Interviewer: What is the target, and where does the binder sit on it?

Designer: It is a bacterial protein containing a tRNA (guanine-N(1)-)-methyltransferase C-terminal domain. The site combines several helices with neighboring loops and strands, and an 86-residue minibinder meets it with strands and a loop. Structures and outcomes alike are computed rather than measured, with each effect reflecting how a structure prediction rates the interface.

Interviewer: The target sequence is: MPQEPGVGRKLIYLALVHYPVLNRHGELIASAITNLDIHDIARLARTYELSAYYLVTPLPDQQVLARRLVDHWLEGAGGGINPDRREAMGLIRIAGDIEKVRSEINLETGRSVLVYATTARKWPNSIDWPSLRKKIEDQGRDSVLLLFGTASGFDNSVLESVDGVISPIEGNREYNHLPARGAVAITLDRLLGDRN

The starting binder is: GLADKIIKEIKKALKSLIKLAKSSPNNSIKRNQLLFETDDGIILITLEVDYFPDDNRVEVTITIEYLNFEDDDDEEIEIEFEFELD

Co-folded model of the target and the binder:
């Protein structure tokens, strides 16, 4: 059976975070937004019925570009031609930082927000996938925000500030360089998809 | 046509980005993004330049994303190269 509307699907949020992240040289950057991340993650968020998909960047020029890209599908020709894509793009919100995302969710739901970050890195006391899935499935009263980093991943300050860091997605080998869109797909399916 | 316009805009933007990156006191990424609308979709081109002052060297990344309004297929091409400045 599909999950009932009140079970918590509408209380799950995703943020794709462009700052603070690290480039391949370990330097703190604000990464560029991309059309593919915008569209693919919006479609994933809609598929798993998330409440919203936040694009997080402090750069005003990036916020303006993100708005323009989204609006081609909400108000422009793309939305008329592809109404399914317009529906997915309707989930997108733009915010300047993670704290702004958390406060907006708190205001809109009236509930505290539990924030979980993904990472390819081994992190102490990370939460395993079955435990987090169970927590989401139980009749919890909190909103859940899932953070995904761009570029080479989050600065430590993000991982130190969240309510939990999720165990890395690991295959059979030491290669662990999933693109953000791939990490989102696997994460959402592990936490929200059908069992078995 | 459109291809010539895109190539011209890329060259102009890269020239400006390299000048900006060289003038920066920090080893930081500079970027420009060019948006082109077509009848069938949109093209987003992301240009990123990273300057390494110790070697007087730049790394350039060009990403071209095409989204067709009608299809669910999207295309991306990424080109990366580096060279030493004079």
């Amino acid at each position: 059976m599909p999950q009932e509307p009140g079970v918590g699907r509408k209380l799950i949020y995703l943020a794709l975070v462009h700052y603070p992240v690290l480039n391949r040289h370990g330097e703190l950057i604000a990464s560029a937004i991309t059309n593919l991340d915008i569209h693919d993650i919006a479609r994933l968020a809609r598929t798993y019925e998330l409440s919203a998909y936040y694009l997080v960047t402090p750069l005003p020029d990036q916020q303006v570009l993100a708005r323009r890209l989204v609006d081609h599908w909400l108000e422009g020709a793309g939305g008329g031609i592809n109404p399914d894509r317009r529906e997915a793009m309707g989930l997108i919100r733009i915010a300047g930082d993670i704290e702004k995302v958390r406060s907006e969710i708190n205001l809109e739901t009236g509930r505290s927000v539990l924030v979980y970050a993904t990472t390819a890195r081994k992190w102490p006391n990370s939460i395993d996938w079955p435990s987090l899935r169970k927590k989401i499935e139980d009749q919890g009263r909190d909103s859940v925000l899932l953070l995904f980093g761009t570029a080479s991943g989050f600065d430590n300050s993000v991982l130190e500030s969240v309510d939990g860091v999720i165990s890395p997605i690991e295959g059979n080998r030491e290669y662990n360089h999933l693109p953000a869109r791939g990490a989102v797909a696997i994460t959402l399916d592990r936490l929200l998809g059908d069992r078995n | 046509g459109l291809a010539d316009k895109i190539i011209k805009e890329i060259k102009k933007a890269l020239k400006s980005l390299i000048k900006l990156a060289k003038s920066s006191p920090n080893n930081s990424i500079k970027r420009n993004q060019l948006l082109f609308e077509t009848d069938d979709g949109i093209i987003l081109i992301t240009l990123e330049v990273d300057y390494f002052p110790d070697d007087n060297r730049v790394e350039v990344t060009i990403t071209i994303e095409y989204l067709n309004f009608e299809d669910d297929d999207d295309e991306e091409i990424e080109i990366e190269f580096e060279f030493e400045l004079d």

What does Q33N/D50W do to that binder?

Designer: The pair is predicted to strengthen binding. On the binder's first strand, Asn33 keeps the glutamine's hydrogen bond to target Gln62 and its contact with Leu65, but loses a bond to the backbone of target Ile33. On the second strand, Asp50 sits near another negative charge, target Glu27, whereas Trp50 rests against that residue and target Ile29. Trading repulsion for packing may be what helps, though neither mutation is tested alone. This mutant becomes the baseline.

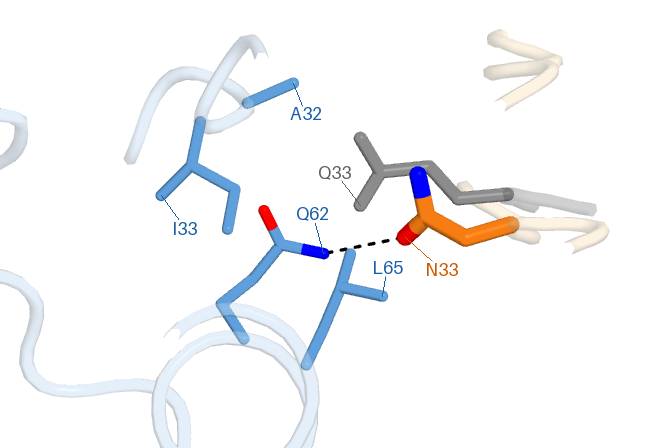
Q33N is shown with the old side chain in gray, the new one in orange, and target Ala32, Ile33, Gln62 and Leu65 in blue. Each close-up shows one of several predicted models, with close polar atoms joined by dashes; the text goes by what most predictions agree on, which may be fewer bonds.

Interviewer: How about L44K, on the second strand?

Designer: It is predicted to destabilize the complex greatly. Binder Leu44 lies against target Leu65, and with lysine the binder cannot be placed reliably. A charge in a hydrophobic contact is the likely problem, so leucine stays.

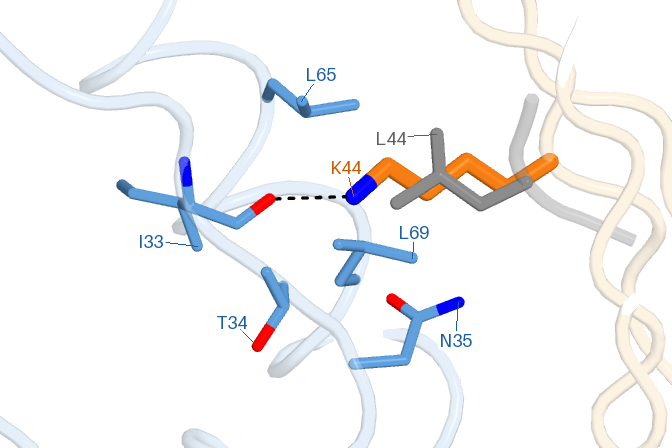
L44K is shown with target Ile33, Thr34, Asn35, Leu65 and Leu69.

Interviewer: And F69Y, in the loop after the third strand?

Designer: That is predicted to stabilize the complex, and it joins the baseline. Either ring nestles against target Trp73, Ala77, Gly78 and Ile81, with a backbone hydrogen bond to Asn82. Tyrosine also touches target His72 and hydrogen-bonds to it. Binder Glu37 loses its own bond to that histidine, and binder Ile42 loses contact with target Trp73, but the added hydroxyl seems to outweigh both.

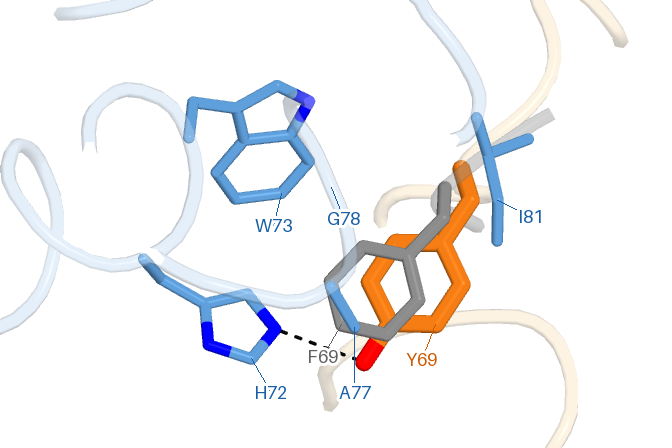
F69Y appears beside target His72, Trp73, Ala77, Gly78 and Ile81.

Interviewer: What happens with E59F/E80Q, on the third and fourth strands?

Designer: Together they are predicted to weaken binding, so neither is kept. Binder Glu59 forms a salt bridge with target Arg24, and binder Glu80 grazes the same arginine. Neither replacement holds a lasting contact. Removing negative charge near that arginine plausibly explains the loss, though the two effects cannot be separated.

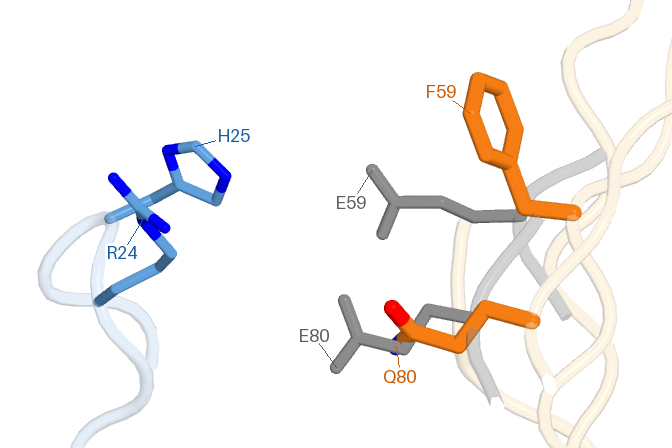
E59F/E80Q is drawn with target Arg24 and His25.

Interviewer: What about the loop mutation E70Q?

Designer: Predicted binding is essentially unchanged. Binder Glu70 only brushes target Ile81 and Asn82, while glutamine settles against Ile81. The charge here seems to matter little, and the baseline keeps glutamate.

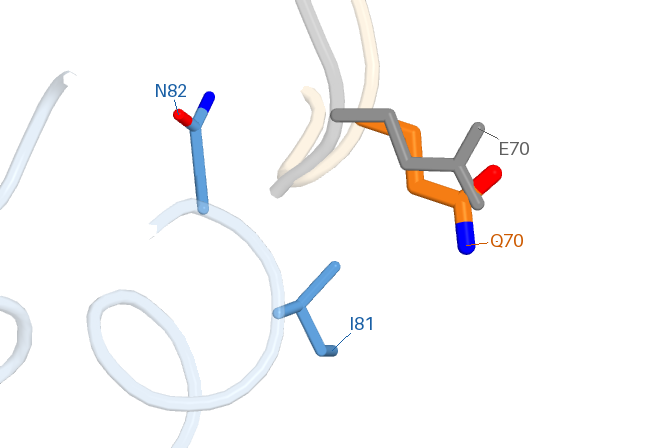
E70Q is shown near target Ile81 and Asn82.

Interviewer: And next door, D71T?

Designer: The complex is predicted to be about as stable as before. Binder Asp71 makes a hydrogen bond to target Asn82 and a salt bridge to Arg85, and threonine reduces both to glancing contacts. Binder Leu67 also loses contact with target Leu36. Those losses don't explain the neutral result, although water can compensate for exposed polar pairs. The baseline stands.

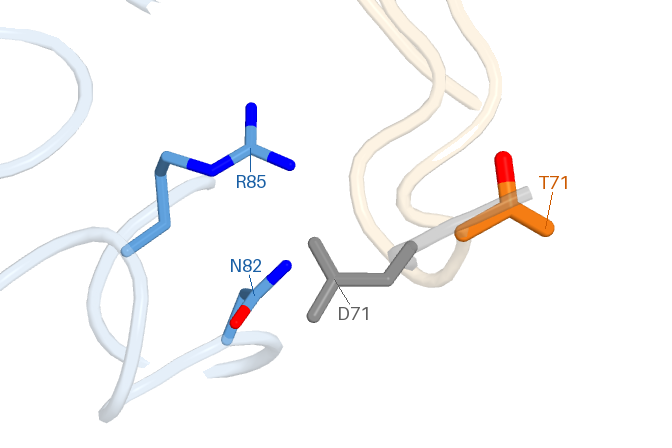
D71T appears with target Asn82 and Arg85.

Interviewer: How does Y69L fare?

Designer: It is predicted to weaken binding sharply. Leucine still reaches target His72, Trp73 and Ile81, but lacks tyrosine's hydrogen bonds to His72 and Asn82 and its contacts with Ala77 and Gly78. Binder Glu37 and Leu67 also lose their packing against target His72 and Leu36, respectively. Hydrophobicity alone appears insufficient where a broad, flat ring fits, and Tyr69 stays.

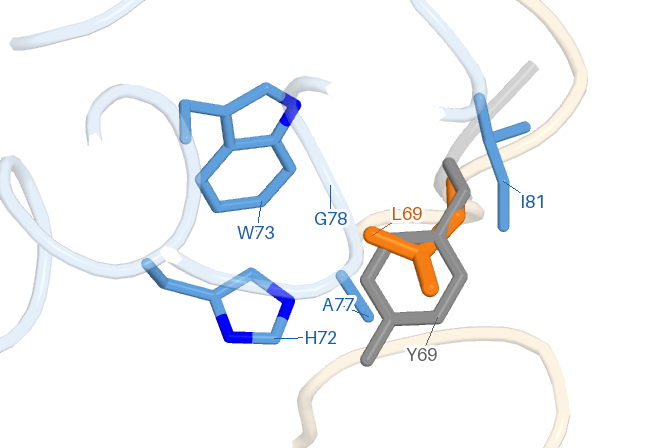
Y69L is drawn with target His72, Trp73, Ala77, Gly78 and Ile81.

Interviewer: What comes of E65Y/E75G?

Designer: This mutant is predicted to destabilize the complex severely and is dropped. On the third strand, binder Glu65 lies against target Thr34, Asn35 and Leu36, hydrogen-bonding to the backbone of the latter two. Binder Glu75, on the fourth, only skims that leucine. The mutant has no dependable modelled arrangement. Tyrosine probably cannot mimic a carboxylate's hold on the backbone, but glycine may also loosen its strand.

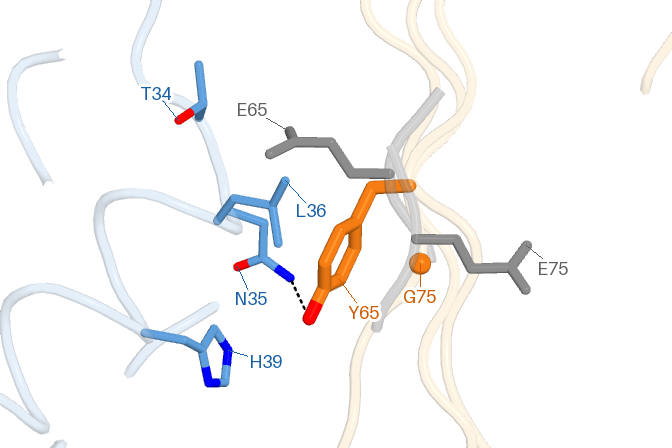
E65Y/E75G is shown with target Thr34, Asn35, Leu36 and His39.

Interviewer: And L35Q, on the first strand?

Designer: Binding is predicted to weaken greatly. Binder Leu35 presses against target Arg68 and Leu69, whereas glutamine offers just a hydrogen bond to Arg68. Binder Leu44 also shifts from target Leu65 to Asn35 and Leu69. A polar bond seems a poor substitute for nonpolar packing here, so the baseline retains leucine.

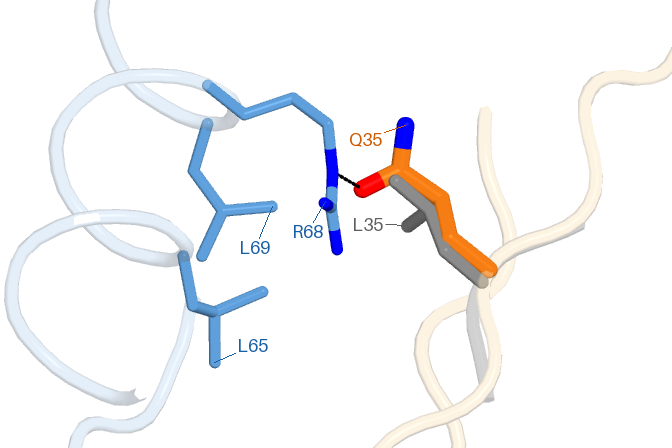
L35Q appears beside target Leu65, Arg68 and Leu69.

Interviewer: Further along that strand, what does E37D do?

Designer: It is predicted to destabilize the complex. Binder Glu37 leans on target His72, and the shorter aspartate hydrogen-bonds to it instead. Meanwhile, binder Tyr69 loses its bond to that histidine and its contact with target Ala77. The two binder residues may be competing for one partner. Glutamate is kept.

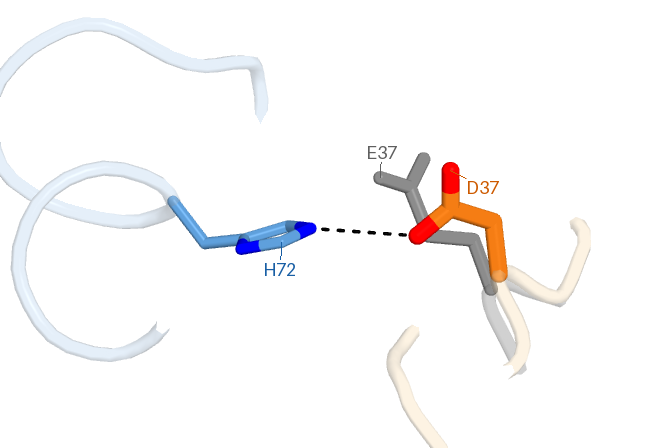
E37D is shown with target His72.

Interviewer: What about R31L/E48N/D71E?

Designer: The combination is predicted to weaken binding substantially, and none of it carries forward. On the first strand, binder Arg31 hydrogen-bonds to the backbone of target Ala30 and contacts Ala32. Leucine touches target Ala32 and Gln62 but loses the bond. On the second strand, Asn48 lacks Glu48's faint contact with target Ala32. Binder Glu71 merely grazes target Arg85, giving up the aspartate's polar links. Since D71T loses those links without apparent cost, suspicion leans toward the other mutations, but none is isolated.

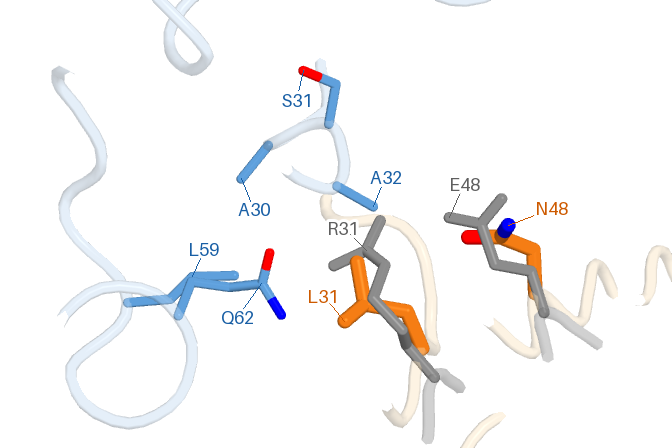
R31L/E48N is drawn with target Ala30, Ser31, Ala32, Leu59 and Gln62.

Interviewer: How does L44P turn out?

Designer: Proline is predicted to destabilize the complex greatly. In place of binder Leu44's contact with target Leu65, there is no trustworthy placement at all. Proline lacks the backbone hydrogen used in strand pairing and may distort the sheet. Like lysine, it also takes away leucine's nonpolar fit. The baseline is unchanged.

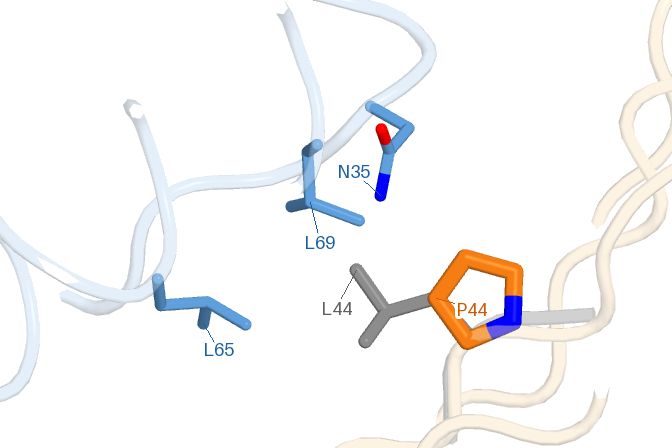
L44P appears with target Asn35, Leu65 and Leu69.

Interviewer: And R31Y?

Designer: That is predicted to weaken binding, so Arg31 remains. Tyrosine preserves the bond to target Ala30's backbone and the contact with Ala32, and adds Ser31, Leu59 and Gln62. Elsewhere, binder Leu44 gains target Asn35, while binder Leu35 loses target Arg68. The contacts don't clearly explain the result, and touching more of the target is no guarantee of improvement.

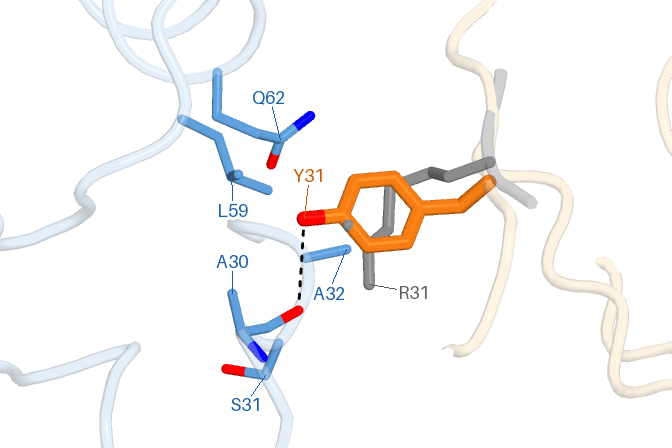
R31Y is shown beside target Ala30, Ser31, Ala32, Leu59 and Gln62.

Interviewer: What does T63L do on the third strand?

Designer: It is predicted to strengthen binding. Binder Thr63 has no consistent partner, but leucine reaches Thr34 in a target loop. The longer nonpolar side chain presumably extends the packed surface beside binder Glu65. This mutant is now the baseline.

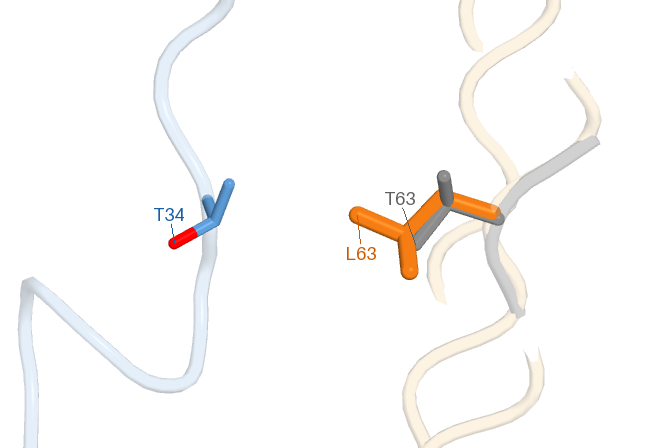
T63L is drawn with target Thr34.

Interviewer: How about Y66F/D71T/E75F?

Designer: These are predicted to stabilize the complex, and all three enter the baseline. Their own contacts don't show why. Before and after, binder position 66 has no regular target contact, 71 brushes target Arg85, and 75 brushes target Leu36. Elsewhere, binder Leu35 gains packing against target Leu69, and binder Asp74 gains a salt bridge to target Arg85. The benefit may be indirect, and no single mutation can be credited.

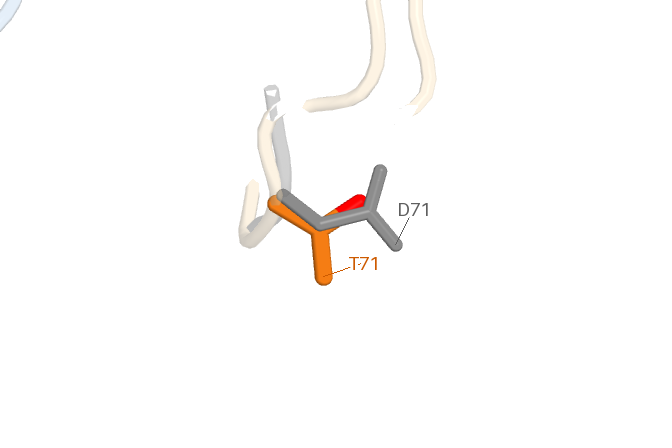
D71T is shown with no target residue close enough to draw.

Interviewer: What happens with E59D/L63T/E70A?

Designer: The trio is predicted to weaken binding and is set aside. The shorter binder Asp59 loses the salt bridge to target Arg24, Thr63 gives up leucine's light touch on target Thr34, and Ala70 only skims target Ile81, where glutamate lies snugly. This agrees with the earlier results involving positions 59 and 63, without showing each one's share.

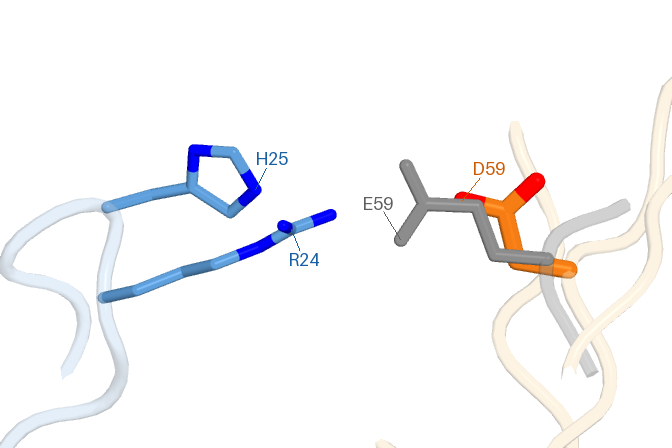
E59D appears with target Arg24 and His25.

Interviewer: And I7K, in the binder's helix?

Designer: It is predicted to leave binding much the same. Neither side chain engages the target, which probably explains why. Binder Leu35 picks up contact with target Arg68 to no evident benefit, and the baseline keeps isoleucine.

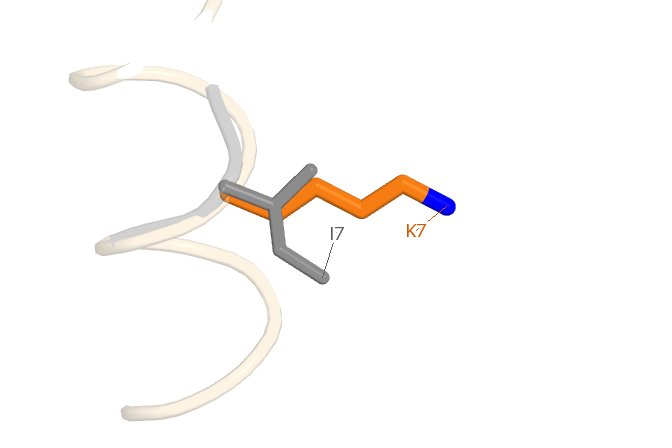
I7K is shown without any target residue near enough to include.

Interviewer: What about N68P, at the end of the third strand?

Designer: The predicted stability of the complex hardly moves. Binder Asn68 lightly touches target Trp73 and Arg85, and proline retains only the former. Binder Leu35 and Asp72 gain packing against target Arg68 and Arg43, respectively. A strand's end may accommodate proline more easily than its interior, but the mutation is not adopted.

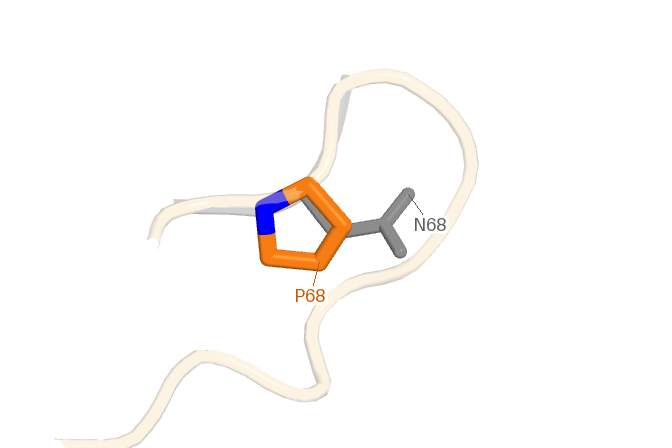
N68P is drawn with no target residue close enough to appear.

Interviewer: Which design is best overall?

Designer: The one carrying Q33N/D50W/T63L/Y66F/F69Y/D71T/E75F. Together these are predicted to strengthen binding greatly over the start, with a confidently modelled interface. Its sequence is: GLADKIIKEIKKALKSLIKLAKSSPNNSIKRNNLLFETDDGIILITLEVWYFPDDNRVEVTILIEFLNYETDDDFEIEIEFEFELD

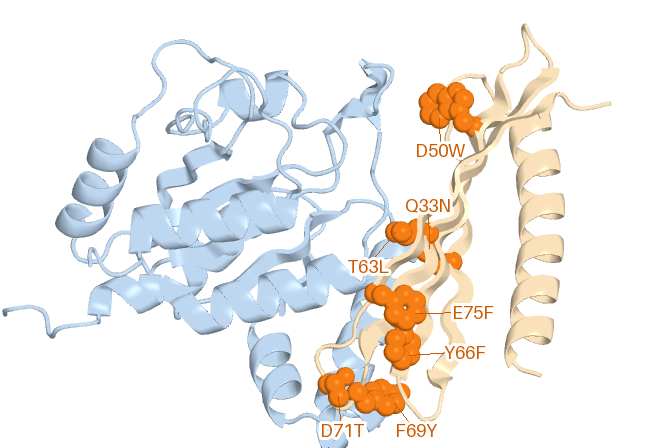
The whole final complex shows the target in pale blue and the binder in pale orange, with side chains that differ from the start as orange spheres.

Interviewer: So what does this target want from a binder?

Designer: The predictions favor leucines at binder positions 35 and 44, facing target Leu69 and Leu65, and another at 63, near target Thr34. At binder position 69 they favor an aromatic ring, preferably tyrosine, which lies against target Trp73 and Ile81 while hydrogen-bonding to His72. Glutamate is preferred to aspartate at binder position 37, and arginine to tyrosine at 31.

With less certainty, because the evidence comes from combined mutations, they favor binder Glu65 against the backbone of target Asn35 and Leu36, binder Glu59 paired with target Arg24, and tryptophan over an acid at binder position 50, beside target Glu27.

They argue against polar or charged replacements for binder Leu35 and Leu44, proline within the second strand, and a smaller aliphatic residue in place of Tyr69. Binder positions 70 and 71 look more tolerant, since each can lose its charge with little predicted effect.